The target was a DUF3168 domain-containing protein from Acidipropionibacterium: MSCDISTLLIHVLPGMVGCPVDTEIPDTRPEGRFLRIVDAGGPGIRDWVLDQVQVTWEASSTISAADADELALHVRDVFSKLSGTQQDGQWICDVTCTRPRWFPDENRIPRYAGSATILMQNI

The starting design was a 74-residue minibinder: NSYEKELIKVIKEIESLYDAHPSREIRRLLKFAKYYLKRIRRRKKKGNPYSKEQLEQFIKHIKQQFKRLEKKYQ

Here is the predicted structure of the unmutated complex.
């Protein structure tokens, strides 16, 4: 079974960003940094040789807003570095990220959110 | 730059293989390689070029796929 983008990112990103990564926030929120990934769909296959996937991400920290901001900047850098790499059998052609925006959750935990557009080779 | 010239050279090699063996696989690789060239040029024009390391990986990846197809059709 080929991995979907959420499974791929949950597998690859924790070692790169240095914090827990999941699609769902655990019932017991982790201390410190956390990165949530949400598959946002996207237009799918482009020109029959590319697959375009959209994700949103949420970088949070229980420490401070400055720490969440640092994580968000780091997340953008990590996504950029995925361009031109092979991850779990998938070639990632290009990744572009939006500028993060302030997005506190309902419990006022510091959080920044952004999105990434991921182009993958469709073989 | 030297990486664009190298990618153009690889594209011409893929074109030659396609001319000899007009298969869907080779046509797909050709289109993919041309798409990468367009993206490299667009990034450079917008002032956000790929790094040297990324360009090396793009070319290596396309060359590896070309060599696999070359073996298959020779």
């Amino acid at each position: 079974m080929s991995c979907d983008i959420s499974t791929l990112l949950i597998h690859v990103l924790p070692g790169m960003v240095g914090c827990p990564v999941d699609t769902e926030i655990p019932d017991t929120r982790p201390e410190g940094r956390f990165l949530r990934i949400v598959d946002a769909g996207g237009p799918g296959i482009r020109d029959w040789v590319l697959d375009q996937v959209q994700v949103t991400w949420e970088a949070s920290s229980t420490i401070s807003a400055a720490d969440a901001d640092e994580l968000a900047l780091h997340v953008r850098d990590v996504f950029s570095k995925l361009s031109g790499t092979q991850q779990d059998g998938q070639w990632i052609c290009d990744v572009t990220c939006t500028r993060p925006r302030w997005f506190p959750d309902e419990n006022r935990i510091p959080r920044y959110a952004g999105s990434a557009t991921i182009l993958m080779q469709n073989i | 730059n030297s990486y664009e010239k190298e990618l153009i050279k690889v594209i011409k090699e893929i074109e030659s293989l396609y001319d000899a063996h007009p298969s869907r696989e080779i046509r797909r690789l050709l289109k993919f390689a041309k798409y990468y060239l367009k993206r490299i040029r667009r990034r450079k024009k917008k002032g956000n070029p790929y790094s040297k390391e990324q360009l090396e990986q793009f070319i290596k990846h396309i060359k590896q796929q070309f060599k696999r197809l070359e073996k298959k059709y020779q």

The site comprised strands bearing target L50, G84, W91, C93, D94 and Q121, edged by loops bearing W48, V49, S83 and N122. The binder approached it with its second and third helices and the loop between them. Every statement about binding here is a prediction from a modeled interface, with neither structures nor outcomes measured. Each mutant was built on and compared with the reference, meaning the best design so far, and all swaps were in the binder.

The first mutant combined Q54M and Q57E in helix 3. Q54 had hydrogen-bonded to the backbone of target S80, while Q57 grazed target G84 and W91. Predicted affinity decreased. M54 only brushed target S80 and S83, and E57 stayed peripheral. The lost hydrogen bond was a plausible cause, although the swaps were not separated.

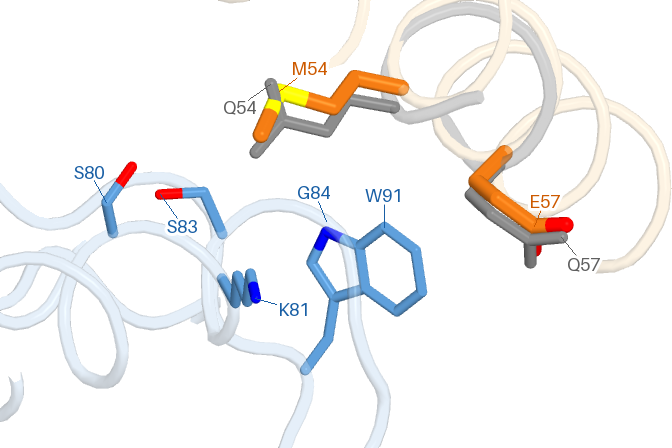
Q54M and Q57E near target S80, S83, G84 and W91, with old side chains gray, new ones orange and target residues blue. Each close-up shows one of several predicted models, with close polar atoms joined by dashes; the text counts only contacts that most of the models share.

R39V in helix 2 came with Y50K in the loop. Both original residues had leaned on target D94, R39 forming a salt bridge and Y50 a hydrogen bond. The pair was computed to be strongly unfavorable. The binder could not be placed reliably, so blaming the loss of those polar partners remained a guess.

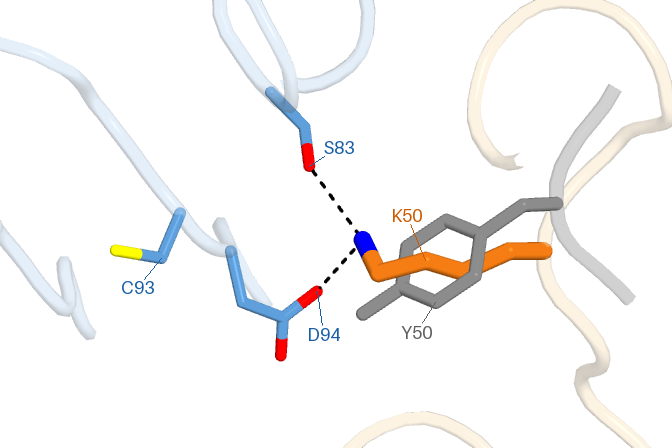
Y50K beside target S83, C93 and D94.

R39I was made alone, removing an arginine that paired with target D94 but also lay near the positively charged target R46. Predicted binding was improved, and this mutant became the reference. I39 still rested against D94, while binder Y36 gained packing with target W91 and binder R43 a hydrogen bond to the backbone of target V95. Isoleucine probably relieved the charge repulsion at little cost, since R43 already supplied a salt bridge to D94.

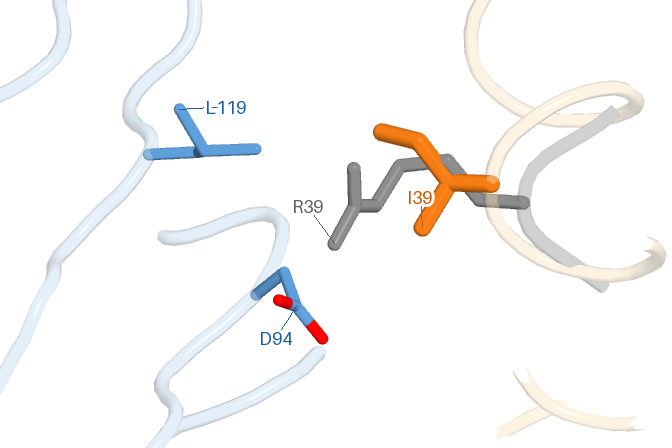
R39I with target D94 and L119.

F32W and Q54L followed. In helix 2, F32 had nestled against target L50, C93 and Q121, and Q54 had bonded to the backbone of target S80. The swaps were predicted to destabilize the complex greatly, and no trustworthy arrangement emerged. The indole may have been too large for the space, though leucine also gave up a polar group.

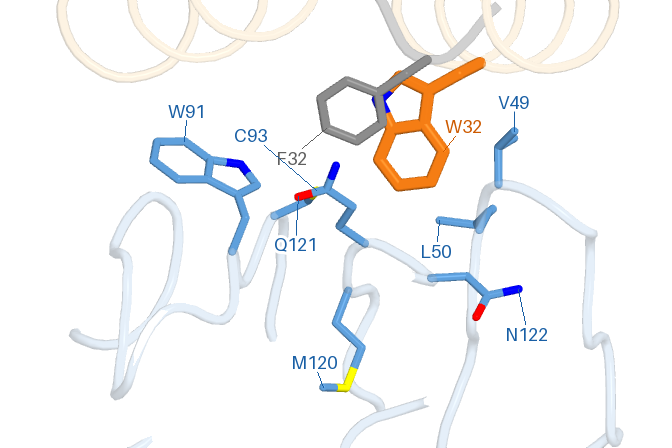
F32W among target V49, L50, W91, C93 and Q121.

F58L replaced a helix 3 ring that had lain against target G84. Predicted binding was reduced. L58 contacted target W91 instead, binder R43 and Q54 lost their hydrogen bonds to the target backbone, and binder Y50 switched its bond from target D94 to the C93 backbone. Glycine leaves a flat, open surface, which a ring may have covered better than a branched side chain.

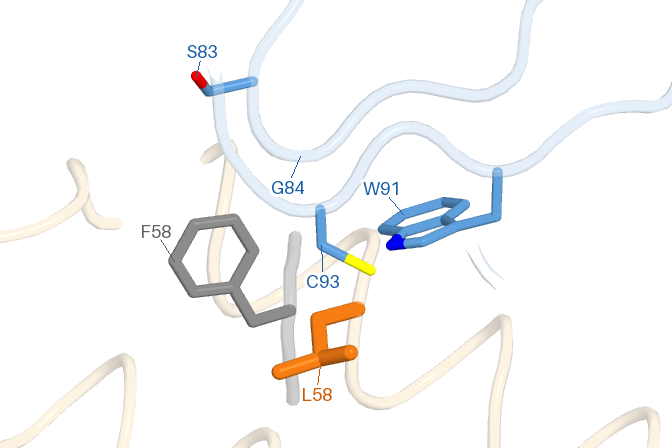
F58L near target S83, G84, W91 and C93.

The next mutant paired I39R with Q65Y. I39 had touched target D94, and Q65, in helix 3, had hydrogen-bonded to target Q121. Predicted affinity decreased sharply. There was no dependable model to inspect, but arginine presumably restored the repulsion with target R46, and a bulky tyrosine may not have reproduced the glutamine's bond.

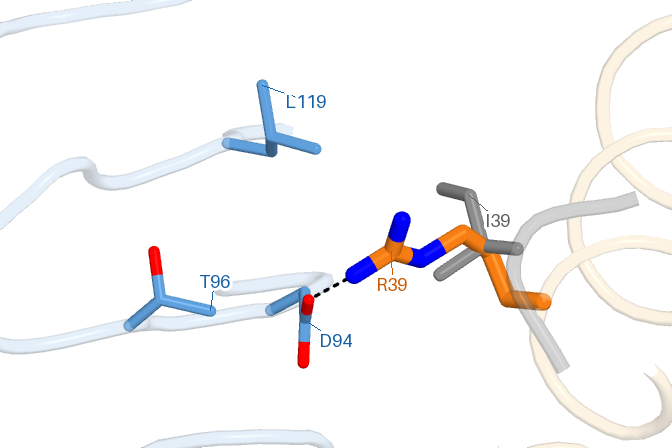
I39R beside target D94, T96 and L119.

K31Y and Y35A lay a turn apart on helix 2. K31 had run along target D47, W48 and V49, while Y35 touched target L50 and hydrogen-bonded to target R46. This combination was computed to be favorable and joined R39I in the new reference. Y31 lay against W48 and V49, and A35 only skimmed V49 and L50. Binder Y50 settled onto target S83 and G84, trading its bond to target D94 for one to the C93 backbone, while binder Y36 and R43 lost their bonds to the target backbone. A ring likely suited the hydrophobic W48 loop, and alanine may have let the binder reseat, but neither swap could be credited alone.

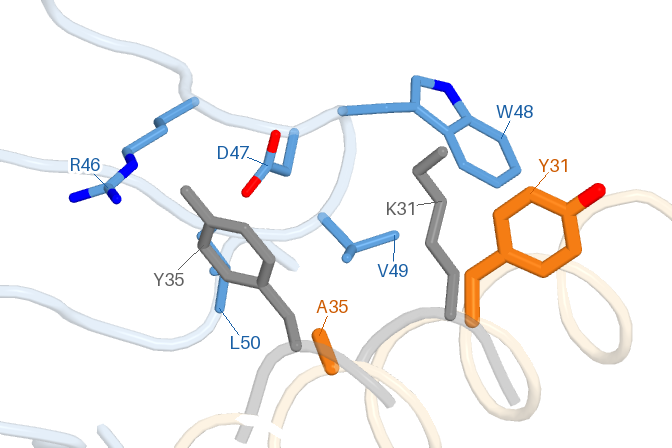
K31Y and Y35A along target R46, D47, W48, V49 and L50.

R28F changed a helix 2 arginine that had rested on target W48 and hydrogen-bonded to the backbones of target W48 and N122. The swap was predicted to destabilize the complex. F28 touched target W48, V49 and Q121, and some packing appeared elsewhere, but the backbone bonds vanished and binder Y36 lost its hold on target W91. Added nonpolar contact apparently could not replace a hydrogen-bond donor here.

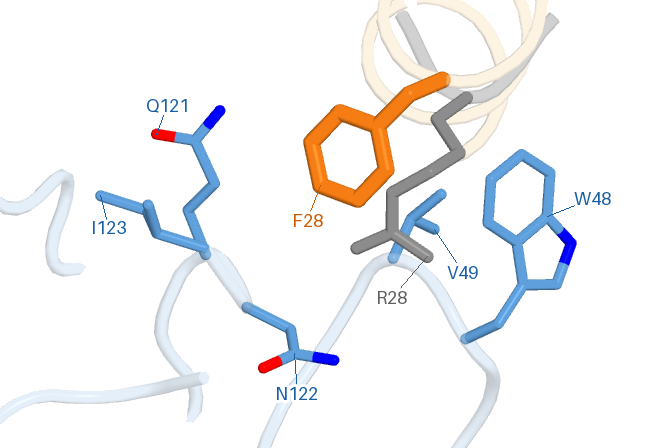
R28F with target W48, V49, Q121 and N122.

F32H altered the ring that now sat among target V49, L50, C93 and Q121. Predicted binding was greatly reduced. The modeling settled on no convincing complex, but a smaller, polar imidazole would be expected to suit this largely hydrophobic patch poorly.

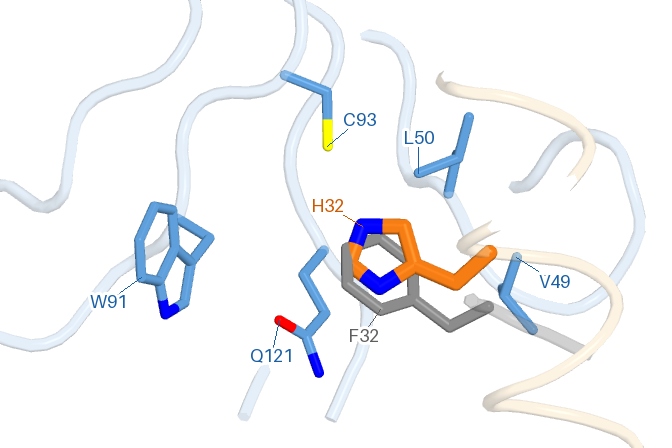
F32H amid target V49, L50, C93 and Q121.

L29Y and Q57N involved residues at the margin, L29 just reaching target Q121 and Q57 grazing target G84, T85 and W91. Together they were computed to be unfavorable. Both new side chains remained marginal, but binder H61 and Q65 lost their hydrogen bonds to Q121. That indirect loss may have outweighed the packing gained by binder F32 and I39.

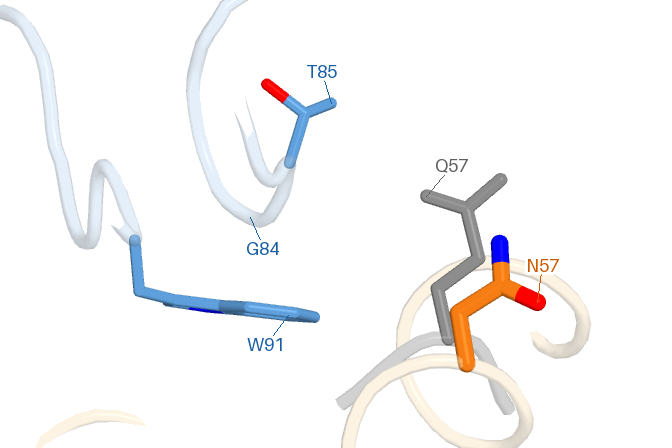
Q57N near target G84, T85 and W91.

Y73H changed a residue at the end of helix 3 that had no lasting contact with the target. Predicted binding was essentially unchanged, and the reference was kept. Histidine made no lasting contact either, as expected of a position outside the interface.

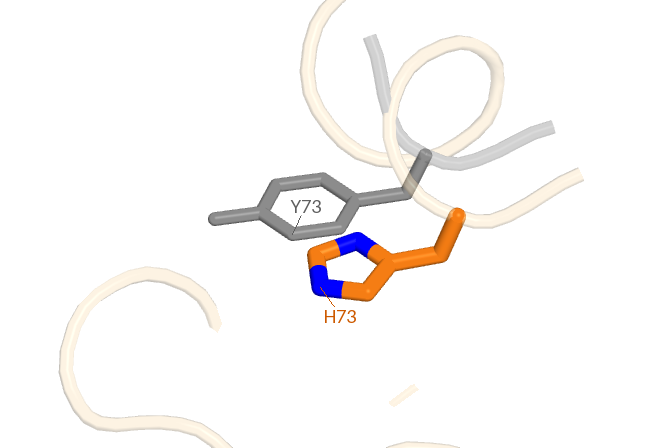
Y73H, with no target residue near enough to be drawn.

R28K was combined with F32L. R28 had bonded to the backbones of target W48 and N122, and F32 had spanned target V49, L50, C93 and Q121. Predicted affinity decreased steeply. K28 lay on W48 and V49 without those bonds, L32 reached only V49 and Q121, and binder Y50 let go of target G84 and C93. From this mutant alone, either swap could have been responsible.

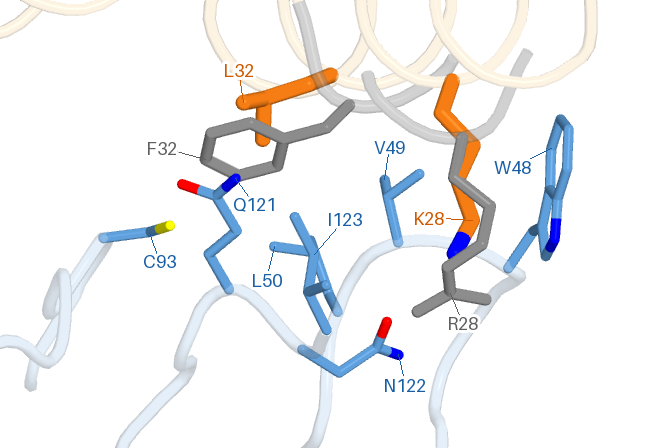
F32L and R28K with target W48, V49, L50, C93, Q121 and N122.

F32L was then made by itself, removing the same ring from target V49, L50, C93 and Q121. It was computed to be highly unfavorable, so this swap sufficed for a large loss. Leucine again missed L50 and C93, while binder Y36 disengaged from target W91 and binder Y50 from target G84. The reach and flat face of phenylalanine seemed necessary to seat this part of the interface.

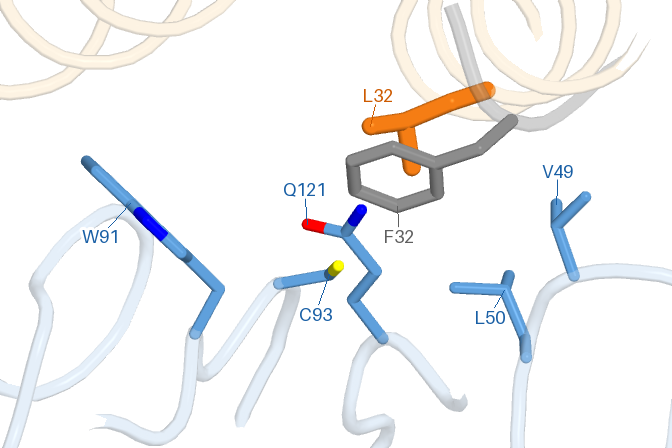
F32L among target V49, L50, W91, C93 and Q121.

F58Y added a hydroxyl to a ring that, in this reference, leaned on target W91. The swap was predicted to destabilize the complex substantially. Y58 touched target S83, G84 and W91 and hydrogen-bonded to the target C93 backbone, but binder Y50 lost its own contacts with S83, G84 and C93. The tyrosines appeared to compete for one spot, although that exchange did not fully explain so large a penalty.

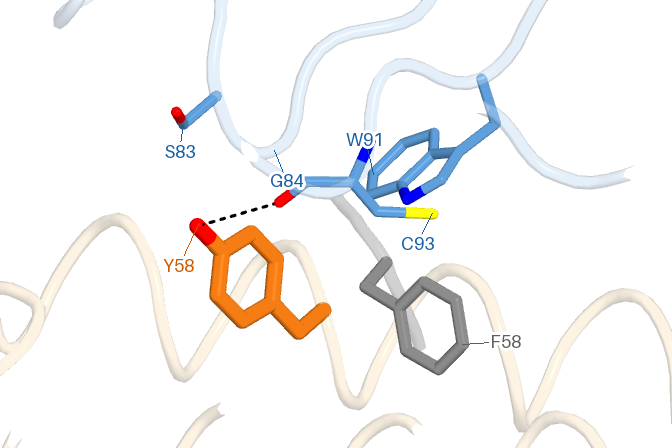
F58Y beside target S83, G84, W91 and C93.

R27L replaced a helix 2 arginine lying against target W48. Predicted affinity stayed about level, and the swap was not carried forward. Leucine kept the same contact, suggesting that the charge mattered little here.

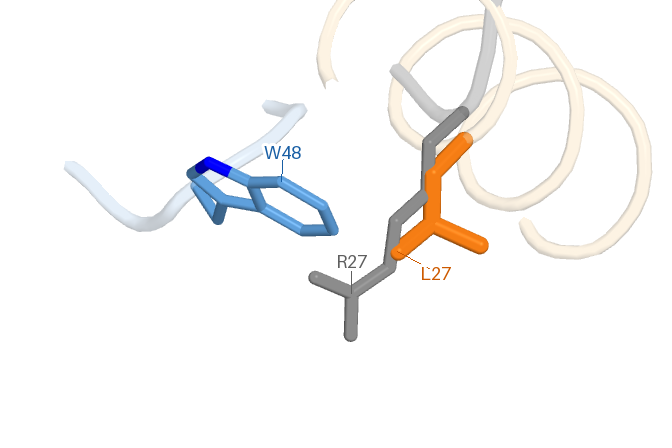
R27L next to target W48.

R28K was next paired with E56Q. R28 had touched target W48 and bonded to its backbone and that of target N122, whereas E56 in helix 3 had no persistent partner on the target. The pair was computed to be roughly neutral, leaving the reference in place. K28 stayed on W48 and bonded to the backbones of target N122 and I123, while Q56 remained unengaged. Lysine apparently served as a substitute donor.

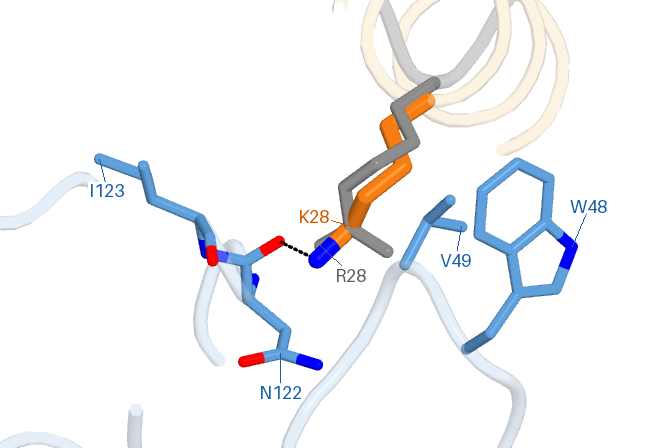
R28K near target W48, V49, N122 and I123.

Another mutant put F32L together with Q57N. F32 had lain across target V49, L50, C93 and Q121, while Q57 only skimmed target G84, T85 and W91. Predicted affinity decreased markedly. N57 formed a hydrogen bond to the G84 backbone, and binder R28, R43 and Y50 picked up bonds to target N122, the V95 backbone and D94, respectively. However, L32 once more reached only V49 and Q121, and Y50 came away from target S83, G84 and C93. As in the other F32L mutants, new polar contacts seemed unable to make up for the lost ring.

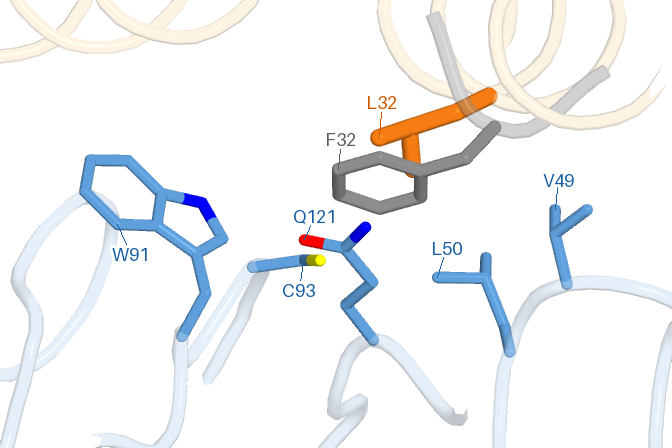
F32L with target V49, L50, W91, C93 and Q121.

R28K alone exchanged the arginine that rested on target W48 and bonded to the target W48 and N122 backbones. Predicted binding was effectively unchanged, and the reference retained arginine. Lysine again rested on W48 and bonded to the target N122 and I123 backbones. Set beside R28F, this suggested that the position called for a long, positive donor, with either basic residue adequate.

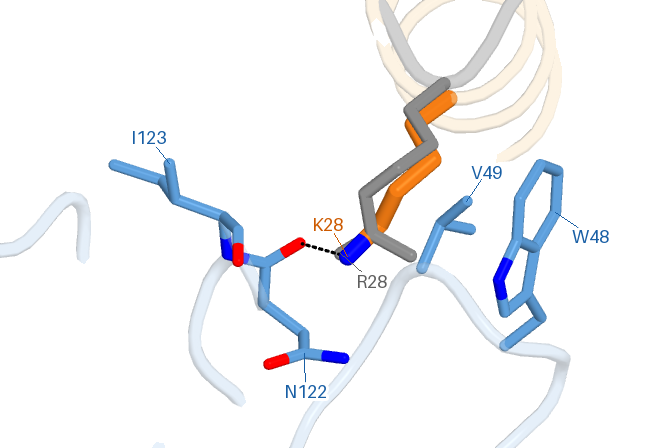
The single swap R28K with target W48, V49, N122 and I123.

The best design overall carried R39I, K31Y and Y35A, and its predicted binding was greatly improved over the start, with a confidently modeled interface.

Its sequence was: NSYEKELIKVIKEIESLYDAHPSREIRRLLYFAKAYLKIIRRRKKKGNPYSKEQLEQFIKHIKQQFKRLEKKYQ

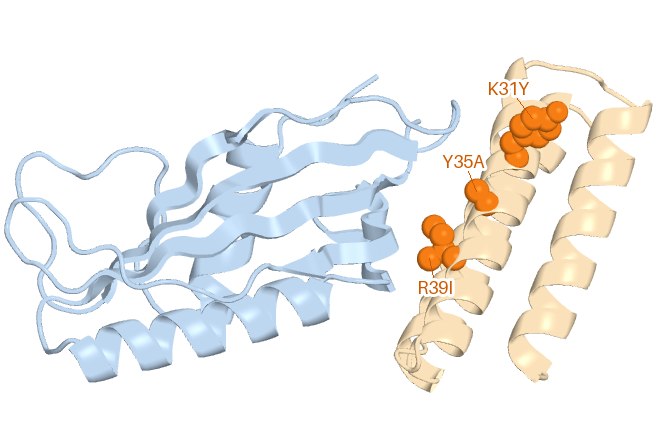
The whole final complex, with the target pale blue, the binder pale orange and the side chains changed by R39I, K31Y and Y35A as orange spheres.

For this target, the predictions favored an aromatic center flanked by hydrogen bonds. Binder F32, over target V49, L50, C93 and Q121, was the clearest requirement, since every mutant that replaced it was computed to be strongly unfavorable. Binder Y36, F58 and H61 gathered around target W91, with phenylalanine preferred to leucine or tyrosine at 58, while binder Y50 covered target S83 and G84 and bonded to the C93 backbone. Tyrosine at binder position 31, against target W48 and V49, was favored together with alanine at 35.

Around that center, the preferred pattern had arginine or lysine at binder position 28 donating to the target backbone near N122, binder H61 and Q65 bonding to target Q121, and binder R43 pairing with target D94, with uncharged isoleucine at 39. Binder positions 27, 56 and 73 tolerated the swaps tried. The predictions argued against placing positive charge near target R46, trading backbone hydrogen bonds for hydrophobic bulk, shrinking the ring at 32 or making it polar, and adding a group that competes for a neighbor's contacts.